# Reshaping a minibinder against a DUF2007 protein

A phenylalanine on a surface helix is the lone aromatic residue of the binding site on our target, a DUF2007 domain-containing protein from unclassified Bacteroidota. Every verdict on binding here is computed from predicted structures, and nothing is measured.

Target sequence: MTAAVNQDWIRVYVSELEHKINIVKAVLEDNQIAAFEVNKKDSAYTFIGEIELYVHENDAVLAKFLINSNQL

Starting 94-residue minibinder: SDDDDDEEIKRLIEELEKIAEEEENPNNKMVARTIIRMLKIMMKNNFKPRAIRNFIDHIREYKDAGELSPELLKIIERLLKILEKLEKKKKASQ

Computed backbone of the complex, before any changes:
Amino acid sequence: MTAAVNQDWIRVYVSELEHKINIVKAVLEDNQIAAFEVNKKDSAYTFIGEIELYVHENDAVLAKFLINSNQL
Amino acid sequence: SDDDDDEEIKRLIEELEKIAEEEENPNNKMVARTIIRMLKIMMKNNFKPRAIRNFIDHIREYKDAGELSPELLKIIERLLKILEKLEKKKKASQ
Repeated sequence: MTAAVNQDWIRVYVSELEHKINIVKAVLEDNQIAAFEVNKKDSAYTFIGEIELYVHENDAVLAKFLINSNQL
Repeated sequence: SDDDDDEEIKRLIEELEKIAEEEENPNNKMVARTIIRMLKIMMKNNFKPRAIRNFIDHIREYKDAGELSPELLKIIERLLKILEKLEKKKKASQ
């Protein structure tokens, strides 16, 4: 029941721009934070929609700290 | 002085490391480890005011969640006092 609480994935960043997503991923990786993307862009109109980045719950505060401190 | 603040932050990191090692509650361990990592990042960047303010804002979120041990809360309060002072000093020198 509660086994998944410390393994929940939290959204920490959202952007339409793939290059911003790649920069944030690099910052997180440099700090040993695993992250994955969820691409919610429209398959026909790729300028519509956003890409989301998720990290483990235990990394969310550090990830947000890094993102904001790097003005992303 | 800036040297005294740096030494107190290092002492607080040592206290946080003991909590991270000895604490049985996983939330308190995770919070202690996260604070240590943020402090080390700020030390590497010479405590830029933006990073200090960002830290202070995130630590308040931990306090508002309300599940921290009294020992950890006491360390957090000491840390907030030092960092509020340091933020003002760093801003004044810009």

Binder helices 2 and 3 lie across a hydrophobic patch formed by the target's V61, L62, F65 and L66. At its polar rim, binder R37 forms a salt bridge with target D59, while binder R50 and N54 reach target N68 and S69, respectively. Each mutant is built from, and compared with, the best design so far, called the current lead.

## H to V at position 58, I to L at position 76

Q: What happens with valine in binder helix 3 and leucine in helix 4?

A: The pair is predicted to strengthen binding, and this mutant becomes the current lead. Binder H58 touches target V61, K64 and F65, whereas valine touches only V61. Binder M38 also loses target V61, and binder I41 loses target F65. Position 76 has no steady target contact either way. A compact nonpolar side chain may suit position 58, but neither substitution can be credited alone.

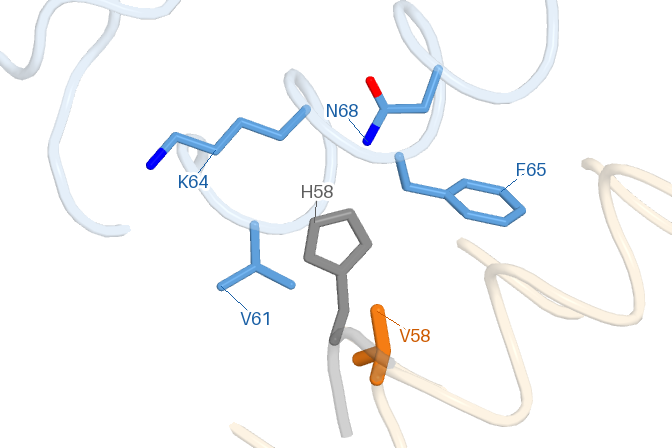
H to V at position 58 near target V61, K64, F65 and N68, with the old side chain gray, the new one orange and target residues blue. In every panel, a dashed line is a polar contact in that particular model; the text goes by what most predictions agree on, which may be fewer bonds.

## R to K at position 50

Q: Does it matter which positive side chain the binder carries here?

A: Predicted binding is about the same, so the current lead keeps arginine. R50 rests against target Q71, which lysine only grazes, suggesting that this contact matters little.

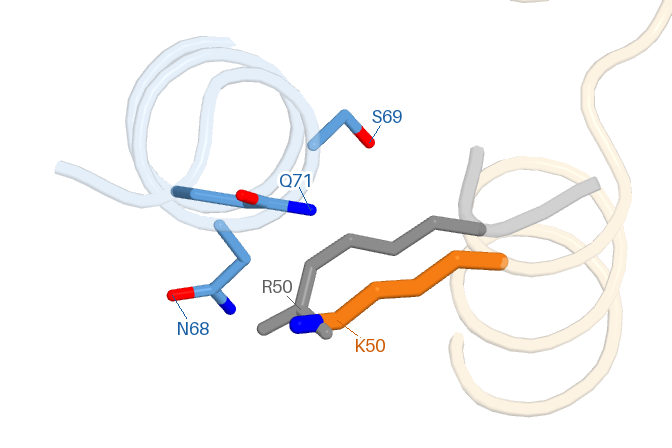
R to K at position 50 beside target N68, S69 and Q71.

## N to R at position 54

Q: How does a long, charged side chain fare at this spot in binder helix 3?

A: It is predicted to weaken binding and is set aside. Both residues touch target F65. Arginine adds contact with target N68, including a backbone hydrogen bond, but gives up asparagine's hydrogen bond to target S69. Its bulk or charge may be awkward so near the aromatic ring.

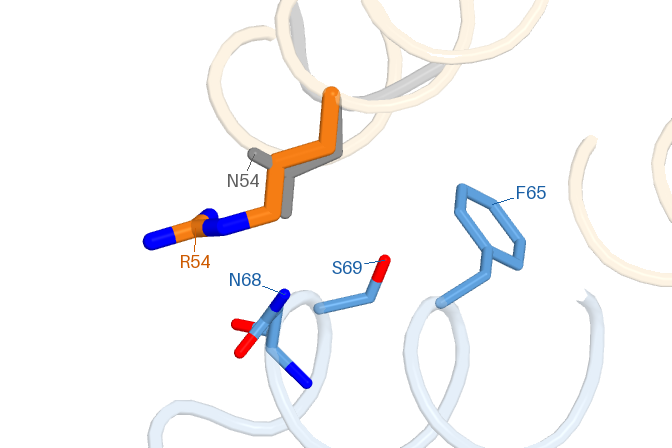
N to R at position 54 beside target F65, N68 and S69.

## I to K at position 41, F to N at position 55

Q: What if two hydrophobic binder residues turn polar together?

A: Binding is predicted to weaken greatly, and neither substitution is kept. In the current lead, I41 meets target L66 and F55 brushes target F65. The mutant cannot be placed reliably on the target, so its contacts are unknown. Lost hydrophobic surface could disturb the interface, the binder's fold or both.

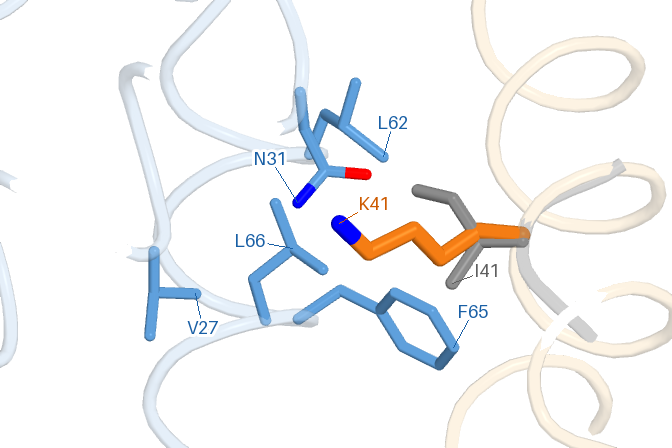
I to K at position 41, with the mutant overlaid on the earlier design's pose, near target V27, N31, L62, F65 and L66.

## I to L at position 41

Q: What comes of swapping this isoleucine for its isomer?

A: Leucine is predicted to weaken binding, so isoleucine stays. Leucine keeps the contact with target L66 and also reaches target F65, so the contacts alone do not explain the loss. Isoleucine's branching close to the backbone may simply fit better.

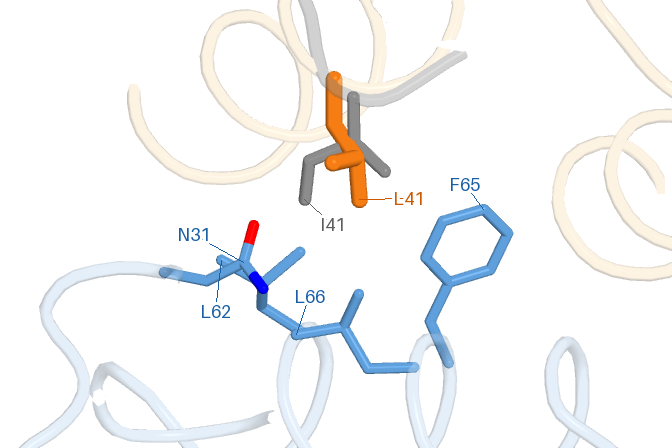
I to L at position 41 among target N31, L62, F65 and L66.

## M to I at position 38

Q: What does a shorter, branched side chain do here in binder helix 2?

A: This substitution is predicted to strengthen binding and joins the current lead. Both residues lie against target F65. With the partner unchanged, one possible reason is that isoleucine supplies hydrophobic surface with less flexibility to lose on binding.

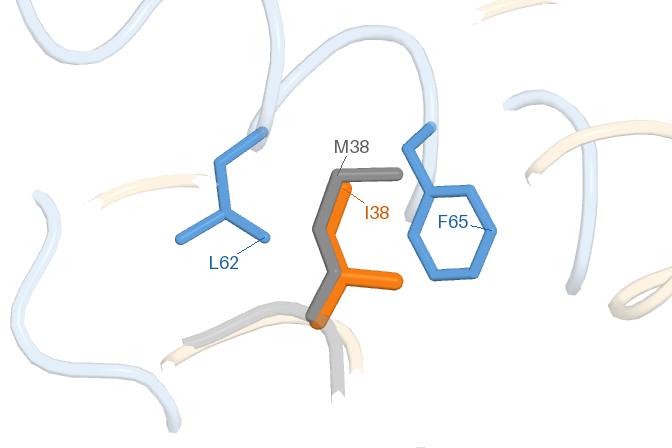
M to I at position 38 beside target L62 and F65.

## I to E at position 41

Q: How does the interface respond to a negative charge here?

A: The prediction is that binding weakens, and the current lead stands. Glutamate still touches target L66, but a carboxylate is probably a poorer neighbor for leucine than isoleucine's hydrocarbon is.

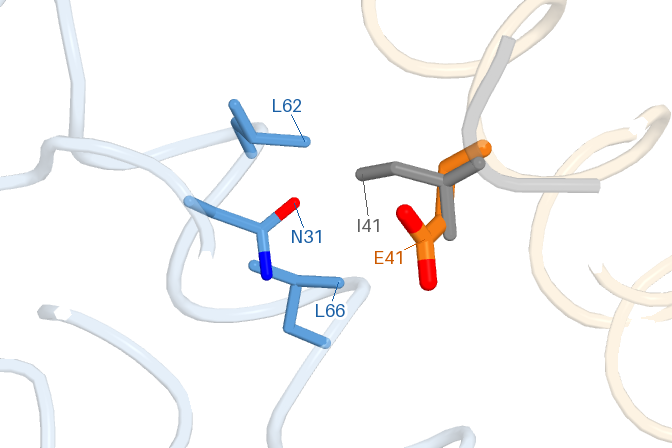
I to E at position 41 near target N31, L62 and L66.

## Y to H at position 62

Q: What follows from exchanging one aromatic ring for another in binder helix 3?

A: Histidine is predicted to weaken binding sharply, so tyrosine remains. Either ring contacts target V61, but in the mutant binder I41 loses target L66. The smaller, more polar ring may cover the valine less well and let the binder shift.

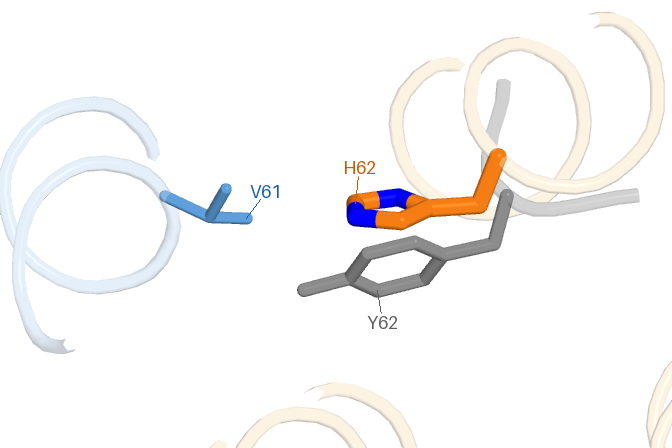
Y to H at position 62 beside target V61.

## I to V at position 38, I to H at position 41

Q: What happens when these two isoleucines of binder helix 2 change at once?

A: Together they are predicted to weaken binding by a wide margin, and both substitutions are dropped. Binder V38 still meets target F65, and binder H41 touches F65 as well as L66, while binder R50 loses target S69. Histidine is a plausible cause given the other mutants at position 41, but valine's share cannot be separated.

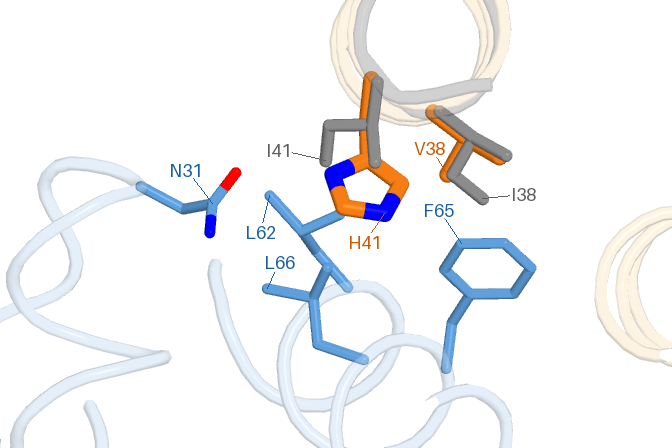
I to V at position 38 and I to H at position 41 near target N31, L62, F65 and L66.

## V to M at position 58

Q: How does a longer nonpolar side chain compare with the binder's valine?

A: Methionine is predicted to weaken binding greatly, and valine is retained. Both contact target V61, but binder R50 again loses target S69. Since valine also replaces the larger histidine in the first mutant, space here may be limited.

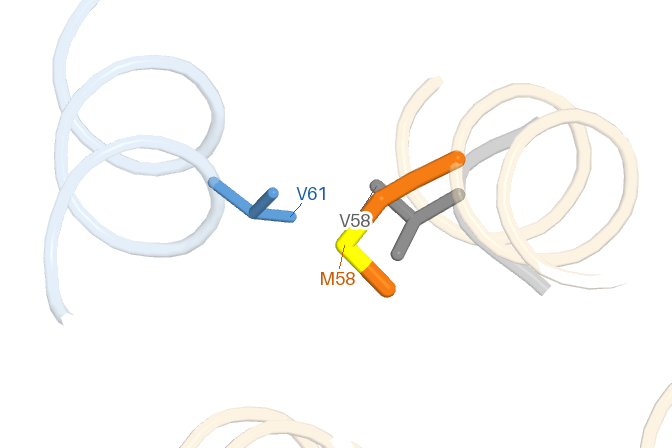
V to M at position 58 beside target V61.

## D to E at position 6

Q: What is the effect of lengthening an acidic side chain in binder helix 1?

A: Predicted binding hardly moves, and the current lead is unchanged. Neither residue makes steady contact with the target.

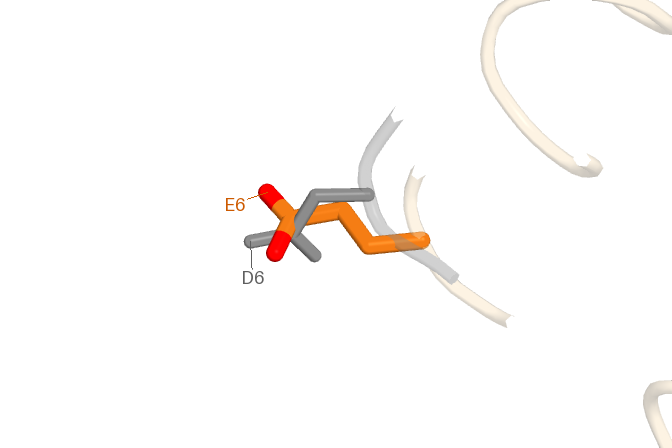
D to E at position 6, with no target residue close enough to show.

## N to V at position 54

Q: What if the binder's asparagine gives way to a small nonpolar residue?

A: Binding is predicted to strengthen, making this mutant the current lead. Valine cannot form the side-chain hydrogen bond to target S69, but it nestles against F65, N68 and S69. Binder A51 and F55 gain contact with target F65, and binder R50 gains a hydrogen bond to the backbone of target N68. Unlike asparagine or arginine, a compact hydrophobic residue may let helix 3 settle more snugly.

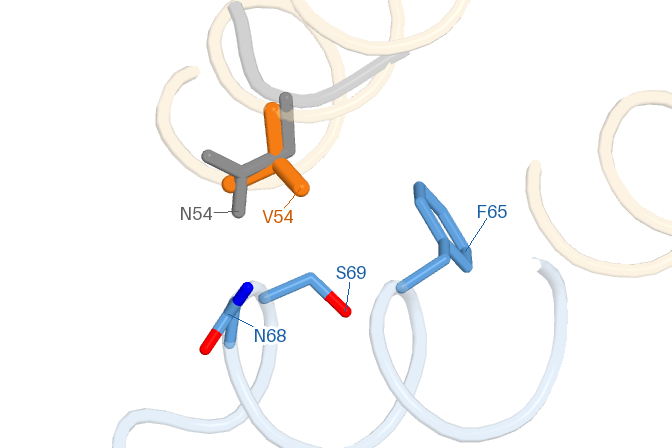
N to V at position 54 beside target F65, N68 and S69.

## A to M at position 51, K to E at position 81

Q: What do added bulk in binder helix 3 and a reversed charge in helix 4 bring?

A: They leave predicted binding about level and are not adopted. Binder M51 keeps alanine's contact with target F65 and adds S69, but binder V54 loses S69, perhaps an even trade. Neither residue at position 81 steadily touches the target.

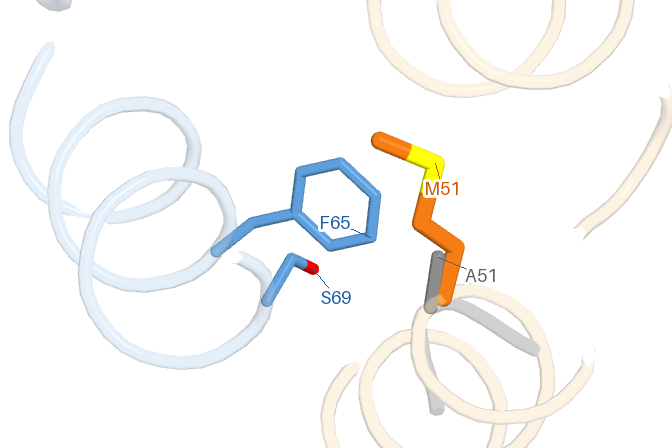
A to M at position 51 beside target F65 and S69.

## M to H at position 30, A to S at position 32

Q: How does binder helix 2 take two more polar residues?

A: No clear change in binding is predicted, so the current lead stays. Histidine lies against target N58 as methionine does, and position 32 has no lasting target contact in either form.

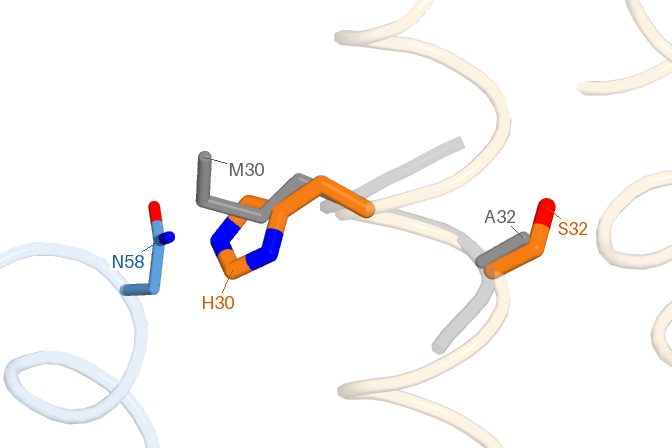
M to H at position 30 and A to S at position 32, shown with target N58.

## M to H at position 30, I to L at position 35

Q: What if that histidine is paired with a leucine substitution instead?

A: Predicted binding holds steady, and neither substitution is carried forward. Binder H30 touches target N58 and now hydrogen-bonds to its backbone, while position 35 stays out of steady contact. A hydrogen bond at the rim may gain little over one made with water.

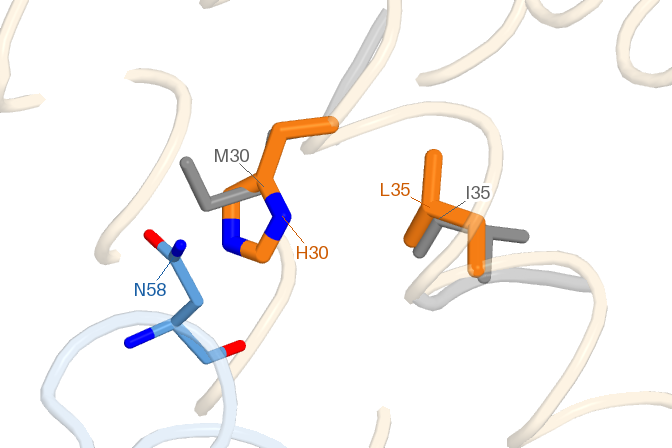
M to H at position 30 and I to L at position 35, shown with target N58.

## A to M at position 51

Q: What does this methionine do on its own?

A: It is predicted neither to strengthen nor to weaken binding appreciably, so alanine stays. Binder M51 again keeps target F65 and picks up S69 as binder V54 loses it. This suggests that the earlier substitution at position 81 masks no benefit.

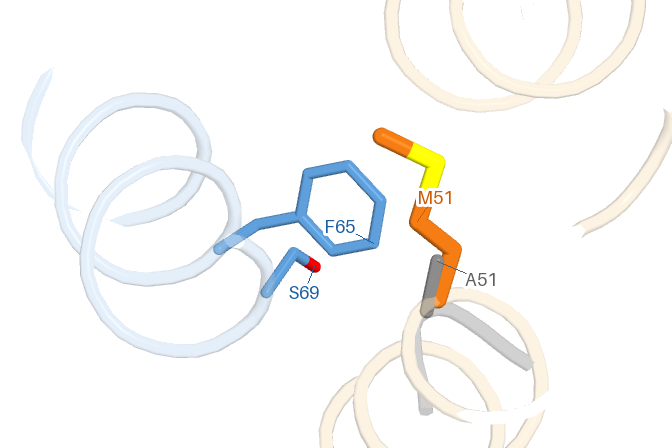
A to M at position 51 near target F65 and S69.

## D to F at position 5

Q: What happens when an aromatic ring replaces a charge in binder helix 1?

A: Binding is predicted to stay much the same, and the mutant is not kept. Neither side chain has a steady partner on the target.

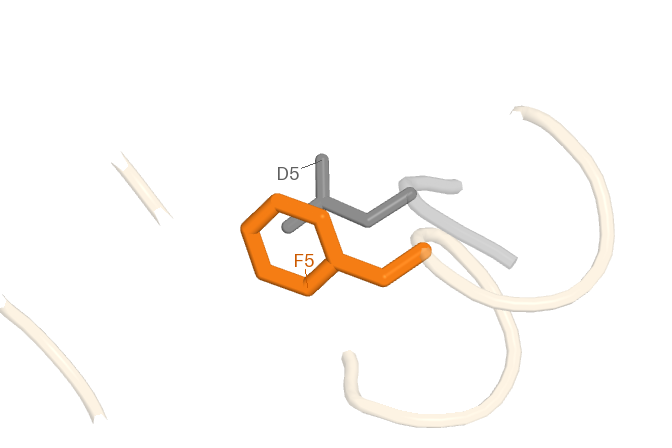
D to F at position 5, with no target residue near enough to draw.

## K to R at position 10

Q: How does arginine compare with lysine in the same helix?

A: The two are about equal in predicted binding, so lysine remains. Neither engages the target consistently.

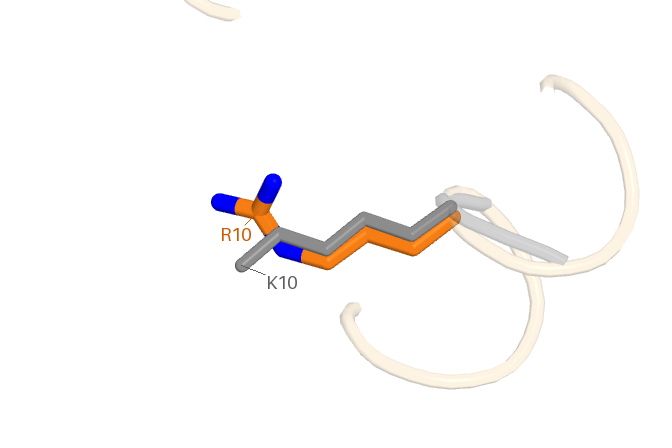
K to R at position 10, with no target residue within drawing range.

## The final design and what the target wants

The best design overall carries M to I at position 38, N to V at position 54, H to V at position 58 and I to L at position 76. Together these are predicted to strengthen binding greatly over the start, and the interface is modelled with confidence.

Final sequence: SDDDDDEEIKRLIEELEKIAEEEENPNNKMVARTIIRILKIMMKNNFKPRAIRVFIDVIREYKDAGELSPELLKILERLLKILEKLEKKKKASQ

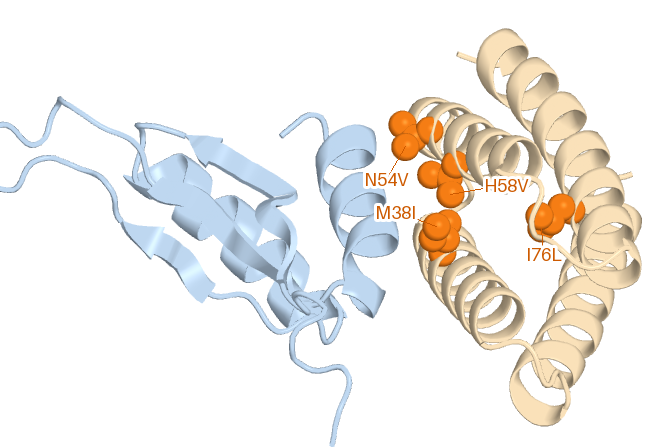
The final complex, with the target pale blue, the binder pale orange and side chains that differ from the start as orange spheres.

The predictions favor a hydrophobic cradle for target F65, built from binder I38, M42, A51, V54 and F55, with compact, branched side chains at positions 38 and 54. Against target L66 they favor isoleucine at binder position 41. Target V61 is covered by binder T34, V58 and Y62, with a small side chain preferred at 58 and tyrosine's larger ring at 62.

At the rim, binder R37 pairs with target D59 and hydrogen-bonds to the backbone of target N31, though no mutant tests its importance. Binder R50 hydrogen-bonds to the backbone of target N68, and binder M30 meets target N58. Binder positions 30, 50 and 51 tolerate the alternatives tried, as do the sampled positions in helix 1.

The predictions argue against charge at binder positions 41 and 54, leucine at 41, methionine at 58 and histidine at 62. Overall they favor side chains whose shape suits the hydrophobic patch over those that merely reach more of it.